# Mutating a minibinder against an AraC family ligand-binding domain

The target was an AraC family ligand binding domain-containing protein from the Brucella/Ochrobactrum group, and the binder had 83 residues.

Target sequence: MTDNARSINGPRDVMRLKRDDATGLEAVAARFHSHAYDMHFHDEWLVGVTHAGVQDFFCRGKRRQSTPGRVILIEPGERHDGQAIEADGFTYNMLYMPQSLIRDAMGGNDAHIGFRETLADDGQLFHAVARACEAIFLEAPRLMIEDCRDQVTNHLARHLARHLGRT

Starting design: METREERIERGRKILEKLKKDPKFKELLEKLKENKSMGAIEEIARILAAYAPSSSIFEFQIKGQKITFVIENQEVIAAEMKEV

Co-folded model of the target and the binder:
Amino acid sequence: MTDNARSINGPRDVMRLKRDDATGLEAVAARFHSHAYDMHFHDEWLVGVTHAGVQDFFCRGKRRQSTPGRVILIEPGERHDGQAIEADGFTYNMLYMPQSLIRDAMGGNDAHIGFRETLADDGQLFHAVARACEAIFLEAPRLMIEDCRDQVTNHLARHLARHLGRT
Amino acid sequence: METREERIERGRKILEKLKKDPKFKELLEKLKENKSMGAIEEIARILAAYAPSSSIFEFQIKGQKITFVIENQEVIAAEMKEV
Repeated sequence: MTDNARSINGPRDVMRLKRDDATGLEAVAARFHSHAYDMHFHDEWLVGVTHAGVQDFFCRGKRRQSTPGRVILIEPGERHDGQAIEADGFTYNMLYMPQSLIRDAMGGNDAHIGFRETLADDGQLFHAVARACEAIFLEAPRLMIEDCRDQVTNHLARHLARHLGRT
Repeated sequence: METREERIERGRKILEKLKKDPKFKELLEKLKENKSMGAIEEIARILAAYAPSSSIFEFQIKGQKITFVIENQEVIAAEMKEV
């Protein structure tokens, strides 16, 4: 039976989502052609990587475009939207990281920490995120997923800064 | 052992309960009106939290059918084009 090959090869929107309960990480792999995100926010840290097409989004008062190889960085509570440029669509991974994970990586203090920028050209972070998502979807051994998590936080650190001055 | 029809029926029963939740109803309306990626993601998370085993959820939206398949703690949402 090969009817599925026809469906897989056509332009269609698809999303895979899987949570790794041990780390609290949630991985998304998706291809969207005609869907969009309304302005919203999340409680998690979001690190996204664009594999194909253009991912258009608004954040911090400016509309931006993530192209293949670029990394999207959205901190908890930060409002953003997202959409495909309809003709091109886009394919991406998104890694949702619980606040406790970043807090632990920062020695228990994540007060006023946020991303320095919302869009980056960082190949090491790009590959770390893609590997983490792949490991989660493949149900890799726990130690391997934990190593992927650590590689993401290690490369993420150079994008973190304290956004607010002290009172 | 379990047929596809049985998995769809399980999904339908879960949906009847979830449609009573105002937040879930709002997500369904967003999906029906604007093809919201955020709605697809939030629906997927809600379904993953409530699905007791392999479940299939089908939604009809403006000549499109969106299927959420929950299997081995993974959610796959796919949109099928209808003429």

The binder's third strand paired with a target strand, with Val75, Ala77 and Glu79 making backbone hydrogen bonds to target Leu17, Met15 and Asp13. Its third helix placed Met37, Ile40, Glu41 and Arg45 against the neighbouring sheet and the target's His35–Tyr37 loop. All structures and binding effects here were computed, not measured, and may be mistaken. Each design was compared with its parent, the best design up to that point.

## Design 1: G38A/E41K/E74Y

When G38A/E41K/E74Y was introduced, predicted binding was greatly weakened. No reliable pose emerged. Binder Glu41 had hydrogen-bonded to target Tyr37 and Tyr96, Glu74 had paired with target Arg16, and Gly38 had grazed the target loop. Removing both carboxylates may have hurt, but the mutations could not be separated.

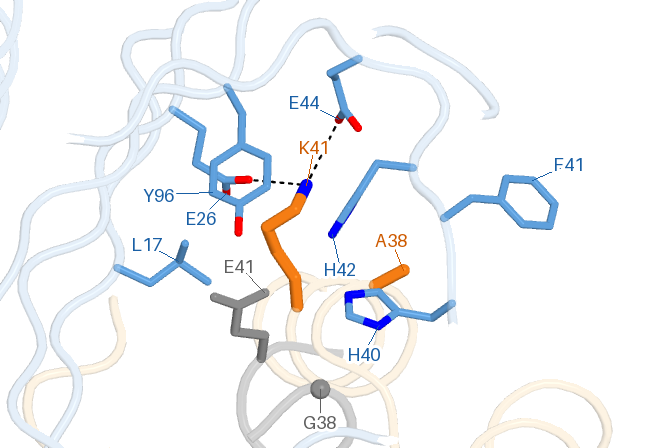
E41K and G38A near target His40, His42 and Tyr96, with old side chains gray, new ones orange and target residues blue. Dashes in these pictures mark polar contacts in a single prediction; a bond that most other predictions lack is treated as absent in the text.

## Design 2: V75L/A77D/E79Q

Following V75L/A77D/E79Q, modelled binding was sharply reduced. The binder found no dependable placement. All three positions had bonded to the target strand through their backbones, so the new side chains may have disturbed that pairing; aspartate in particular suits strands poorly.

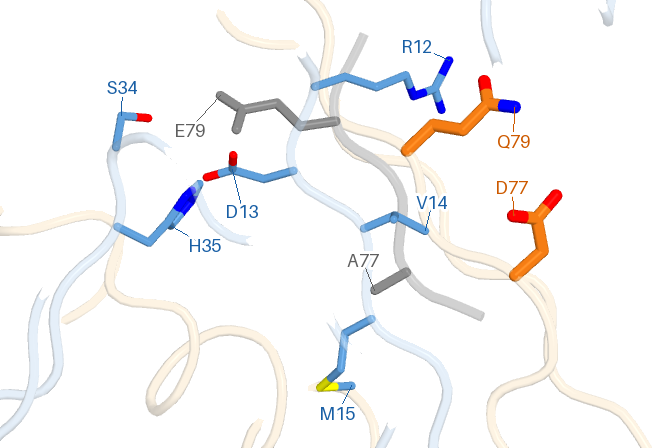
E79Q and A77D, overlaid on the parent pose, beside target Arg12 through Met15.

## Design 3: V75E

With V75E, engagement with the target was expected to be severely impaired. Binder Val75 had made a backbone bond to target Leu17. Glutamate can make that bond too, so the contacts did not explain why the pose became uncertain.

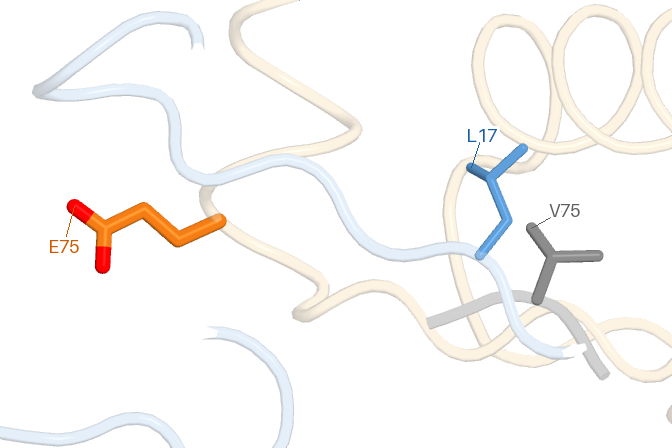
V75E, overlaid on the parent pose, beside target Leu17.

## Design 4: S36D

As far as predicted binding went, S36D was neutral. The binder's loop serine had only brushed target His35 and Ala36. Aspartate sat near the like-charged target Asp38, apparently at little cost, and was not kept.

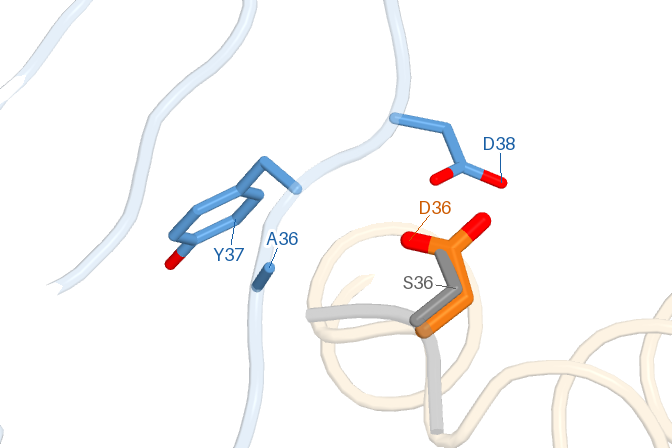
S36D beside target Ala36, Tyr37 and Asp38.

## Design 5: R45L

The computed outcome for R45L was a large loss. Binder Arg45 had lain against target Leu17 and Tyr96 and formed a salt bridge with Glu26. Leucine gave no trustworthy pose, whether from losing those contacts or from putting a branched, nonpolar group beside an acid.

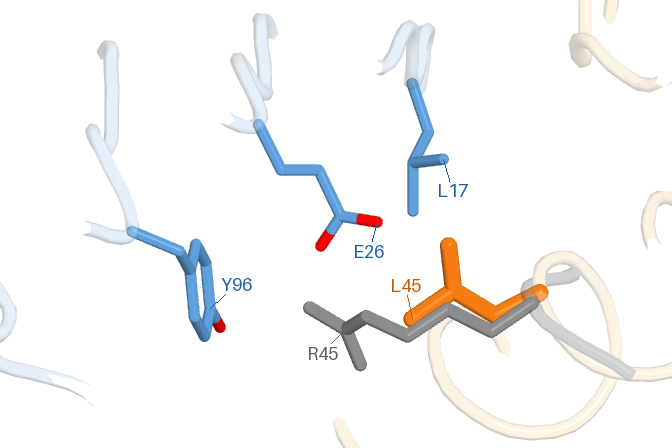
R45L, overlaid on the parent pose, with target Leu17, Glu26 and Tyr96.

## Design 6: Q64Y

When Q64Y was introduced, predicted binding was weakened. Gln64, on the binder's second strand, had no consistent target contact. Tyrosine touched and hydrogen-bonded to target Asp13, but in a different pose, which presumably gave up more than it gained.

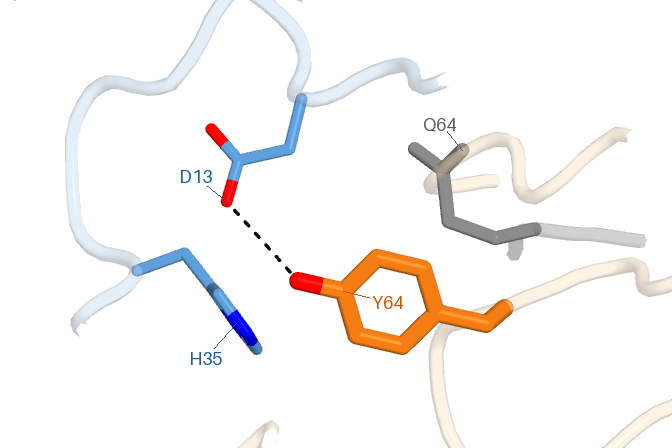
Q64Y near target Asp13 and His35, with the old binder overlaid on the new pose.

## Design 7: E41D

Following E41D, modelled binding was reduced. Binder Glu41 had rested on target Met15 and Tyr37 while hydrogen-bonding to Tyr37 and Tyr96. Aspartate, one carbon shorter, kept only the Tyr96 bond, suggesting that reach mattered. Binder Arg45 also lost packing against target Glu26, and a new bond from binder Gln73 to target Asp21 did not compensate.

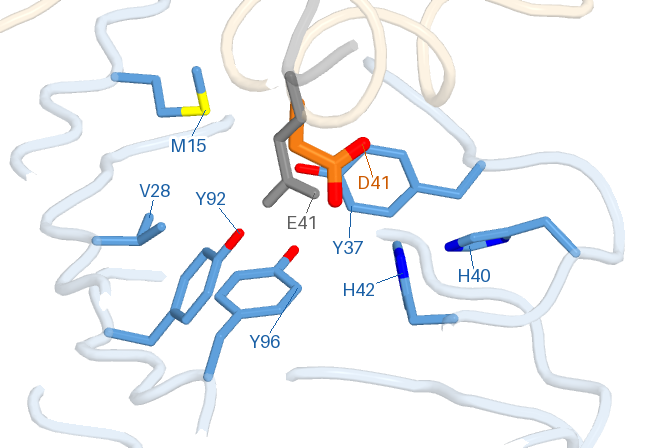
E41D among target Met15, Tyr37 and Tyr96.

## Design 8: K35I/G38E/V75E

With K35I/G38E/V75E, engagement was expected to be enhanced, and this design became the parent. Binder Ile35 still touched target His35 but lacked the lysine's backbone bond to Ala36. Glu38 filled space the glycine had left, contacting target Tyr37, Asp38 and His40 and bonding to the Asp38 backbone despite their like charges. Binder Glu75 exchanged the backbone bond to target Leu17 for salt bridges with Arg16 and Lys18, though it lay near Glu139.

The pose shifted and the strand pairing slid by one residue, so binder Ile76, Ala78 and Met80 now bonded to target Leu17, Met15 and Asp13. Binder Asn34 gained a bond to target Asp38, while Ile40 lost its packing. V75E had been damaging alone, so the gain apparently depended on the combination.

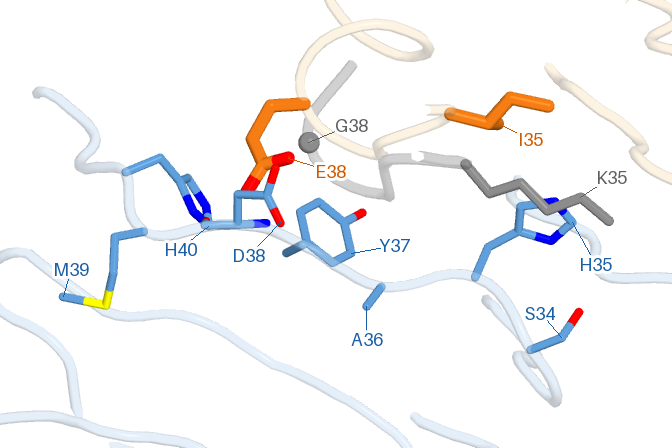
G38E and K35I along the target loop from Ser34 to His40.

## Design 9: M37N

For predicted binding, M37N was strongly detrimental. Binder Met37 had nestled among target Met15, Phe32, His35, Ala36 and Tyr37. The short, polar asparagine probably filled this largely hydrophobic patch poorly, and no clear pose remained.

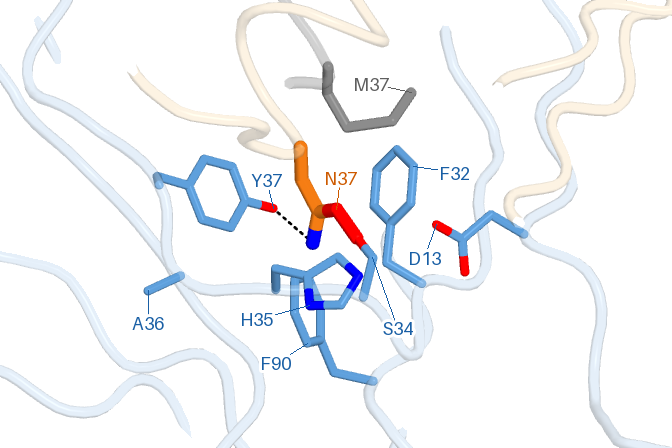
M37N beside target Phe32, His35, Ala36 and Tyr37.

## Design 10: E79V

The computed outcome for E79V was a heavy loss. In the shifted strand, binder Glu79 had lain against target Val14 and formed a salt bridge with Arg12. Valine left the placement uncertain despite favouring strands, suggesting that the charge pair mattered.

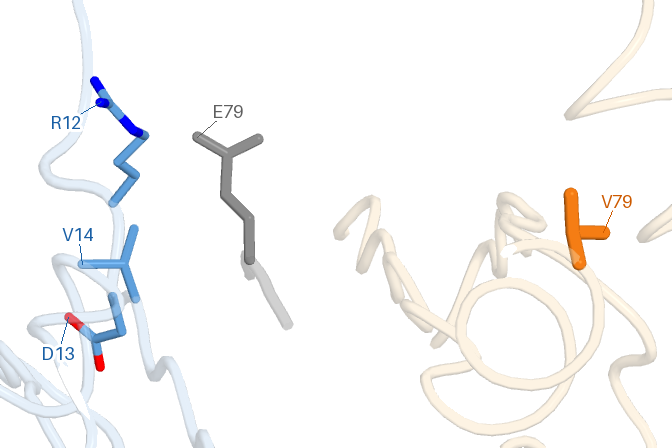
E79V, overlaid on the parent pose, with target Arg12, Asp13 and Val14.

## Design 11: E38P

When E38P was introduced, predicted binding fell steeply. No convincing pose formed. Proline could not reproduce the glutamate's hydrogen bond to the backbone of target Asp38, and its rigid ring may have distorted the helix next to binder Met37.

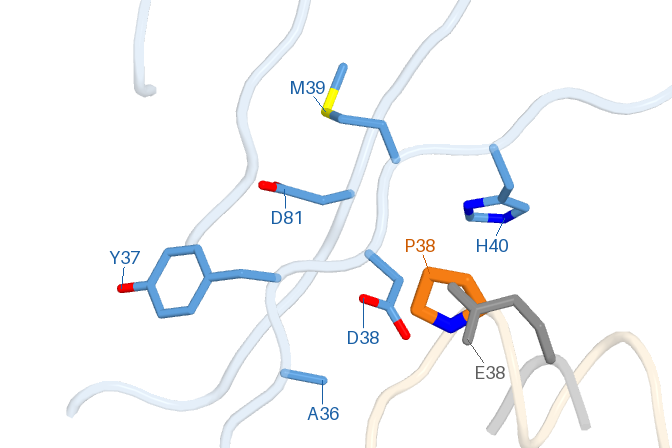
E38P near target Tyr37, Asp38 and His40.

## Design 12: E38K/I76V/M80Y

Following E38K/I76V/M80Y, modelled binding was greatly reduced. The binder had no reliable pose. The mutations reversed a charge facing target Asp38, trimmed the side chain on target Leu17, and put an aromatic ring where methionine had touched target Asp13 and His35. Crowding by tyrosine was one untested explanation.

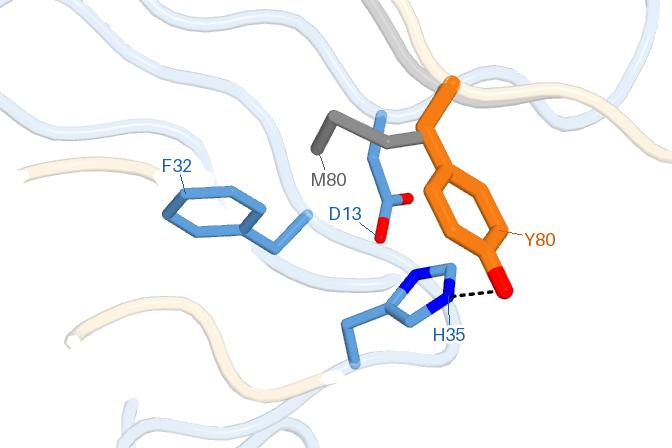
M80Y beside target Asp13, Phe32 and His35.

## Design 13: I76V

With I76V alone, engagement was expected to be preserved. Valine, also branched and hydrophobic, kept the backbone bond and packing with target Leu17, although binder Met37 and Ala77 lost contact with target Met15 and Arg16, respectively. Design 12's loss therefore probably involved its other mutations. The parent retained Ile76.

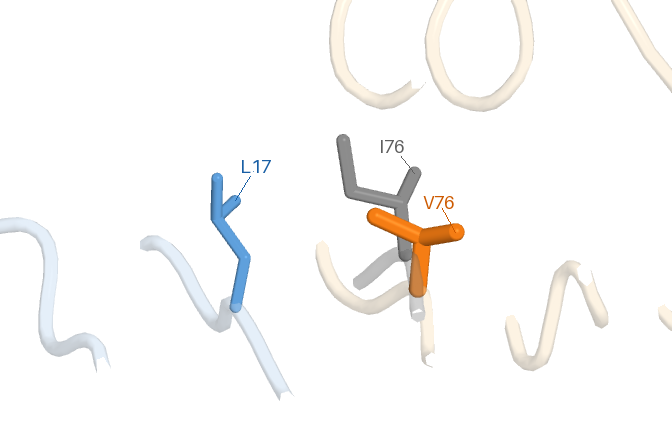
I76V against target Leu17.

## Design 14: E75M

In terms of predicted binding, E75M was highly detrimental. Methionine offered similar length but no charge to pair with target Arg16 and Lys18, and the pose became uncertain. Those salt bridges likely helped hold the shifted strand.

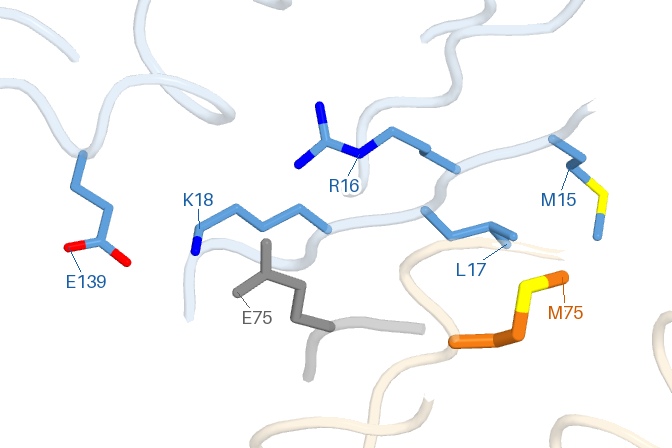
E75M, overlaid on the parent pose, near target Arg16, Lys18 and Glu139.

## Design 15: E38R

The computed outcome for E38R was a wash, and it was not kept. Of the glutamate's contacts, arginine retained only target His40, and binder Asn34 lost its bond to target Asp38. Relief of charge repulsion may have offset this. Since either charge was tolerated, proline's cost more likely came from its backbone constraints.

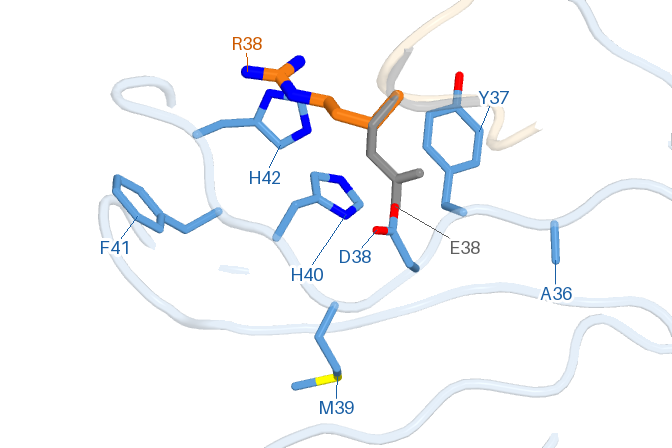
E38R near target Asp38 and His40.

## Design 16: R45G/E74K/A78V

When R45G/E74K/A78V was introduced, predicted binding was essentially unchanged, so the parent stayed. Gly45 gave up the salt bridge to target Glu26, and binder Glu41 lost its bond to target Tyr96. Meanwhile, Lys74 replaced repulsion from target Asp21 with a salt bridge, and Val78 added packing on target Met15. Gains and losses may have cancelled, but Arg45 appeared dispensable in this combination.

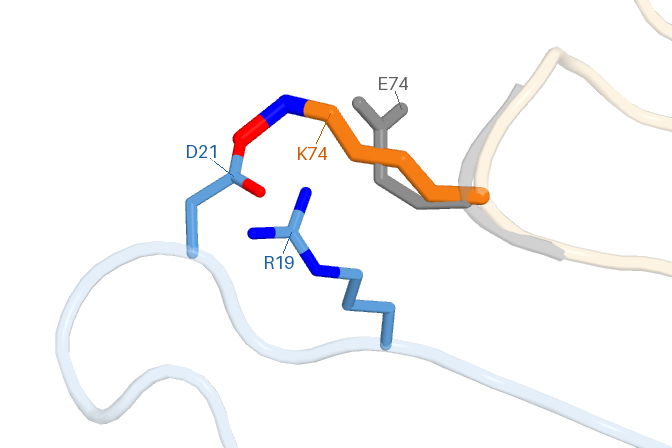
E74K beside target Arg19 and Asp21.

## Design 17: E74S

Following E74S, modelled binding was enhanced, and the mutation was carried forward. Binder Glu74 had pressed against target Arg19 and the like-charged Asp21. Serine kept the backbone bond to Arg19 and hydrogen-bonded to Asp21, so the gain plausibly came from turning a repulsion into an attraction.

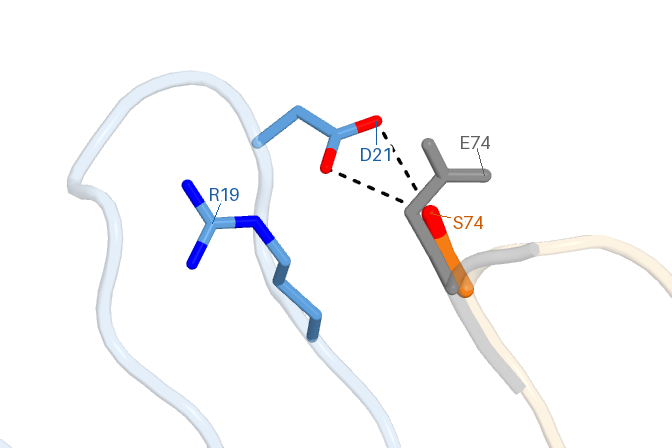
E74S beside target Arg19 and Asp21.

## Design 18: S36D/M37N/A49D

With S36D/M37N/A49D, engagement was expected to be severely impaired. Binder Asp36 bonded to the backbone of target Asp38, close to its negative charge, while binder Glu38 lost its contacts there. Asn37 kept most of the methionine's neighbours except target Met15, and position 49 stayed clear of the target. M37N was the likeliest cause, having been costly alone.

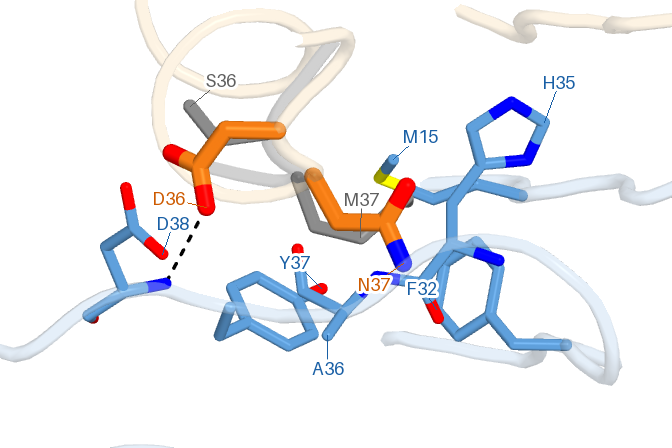
M37N and S36D near target Met15, Phe32, Tyr37 and Asp38.

## The final design

Design 17 was the best overall, carrying K35I/G38E/E74S/V75E. Its predicted binding was far better than the start's, with a confidently modelled interface.

Final sequence: METREERIERGRKILEKLKKDPKFKELLEKLKENISMEAIEEIARILAAYAPSSSIFEFQIKGQKITFVIENQSEIAAEMKEV

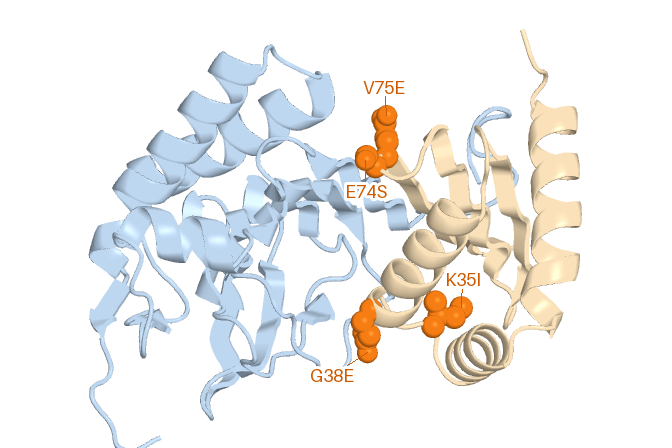
The final complex, with the target pale blue, the binder pale orange and side chains differing from the start as orange spheres.

## What this target wants

The predictions favoured a binder strand paired through positions 76, 78 and 80 with target Leu17, Met15 and Asp13, with isoleucine or valine at 76. Between these, binder Glu75 and Glu79 supplied acids for target Arg16, Lys18 and Arg12, although Glu75 was favoured only after arriving with Ile35 and Glu38. At 74, a small hydrogen-bond donor suited target Asp21.

On the helix, the models favoured hydrophobic Met37 beside target Phe32 and Tyr37, and a full-length Glu41 reaching Tyr37 and Tyr96. Position 38 accepted glutamate or arginine. Arg45 paired with target Glu26 but could be dropped alongside other changes.

The predictions disfavoured asparagine at 37, proline at 38, aspartate at 41, leucine at 45, tyrosine at 64 and, in the shifted strand, nonpolar replacements for Glu75 or Glu79.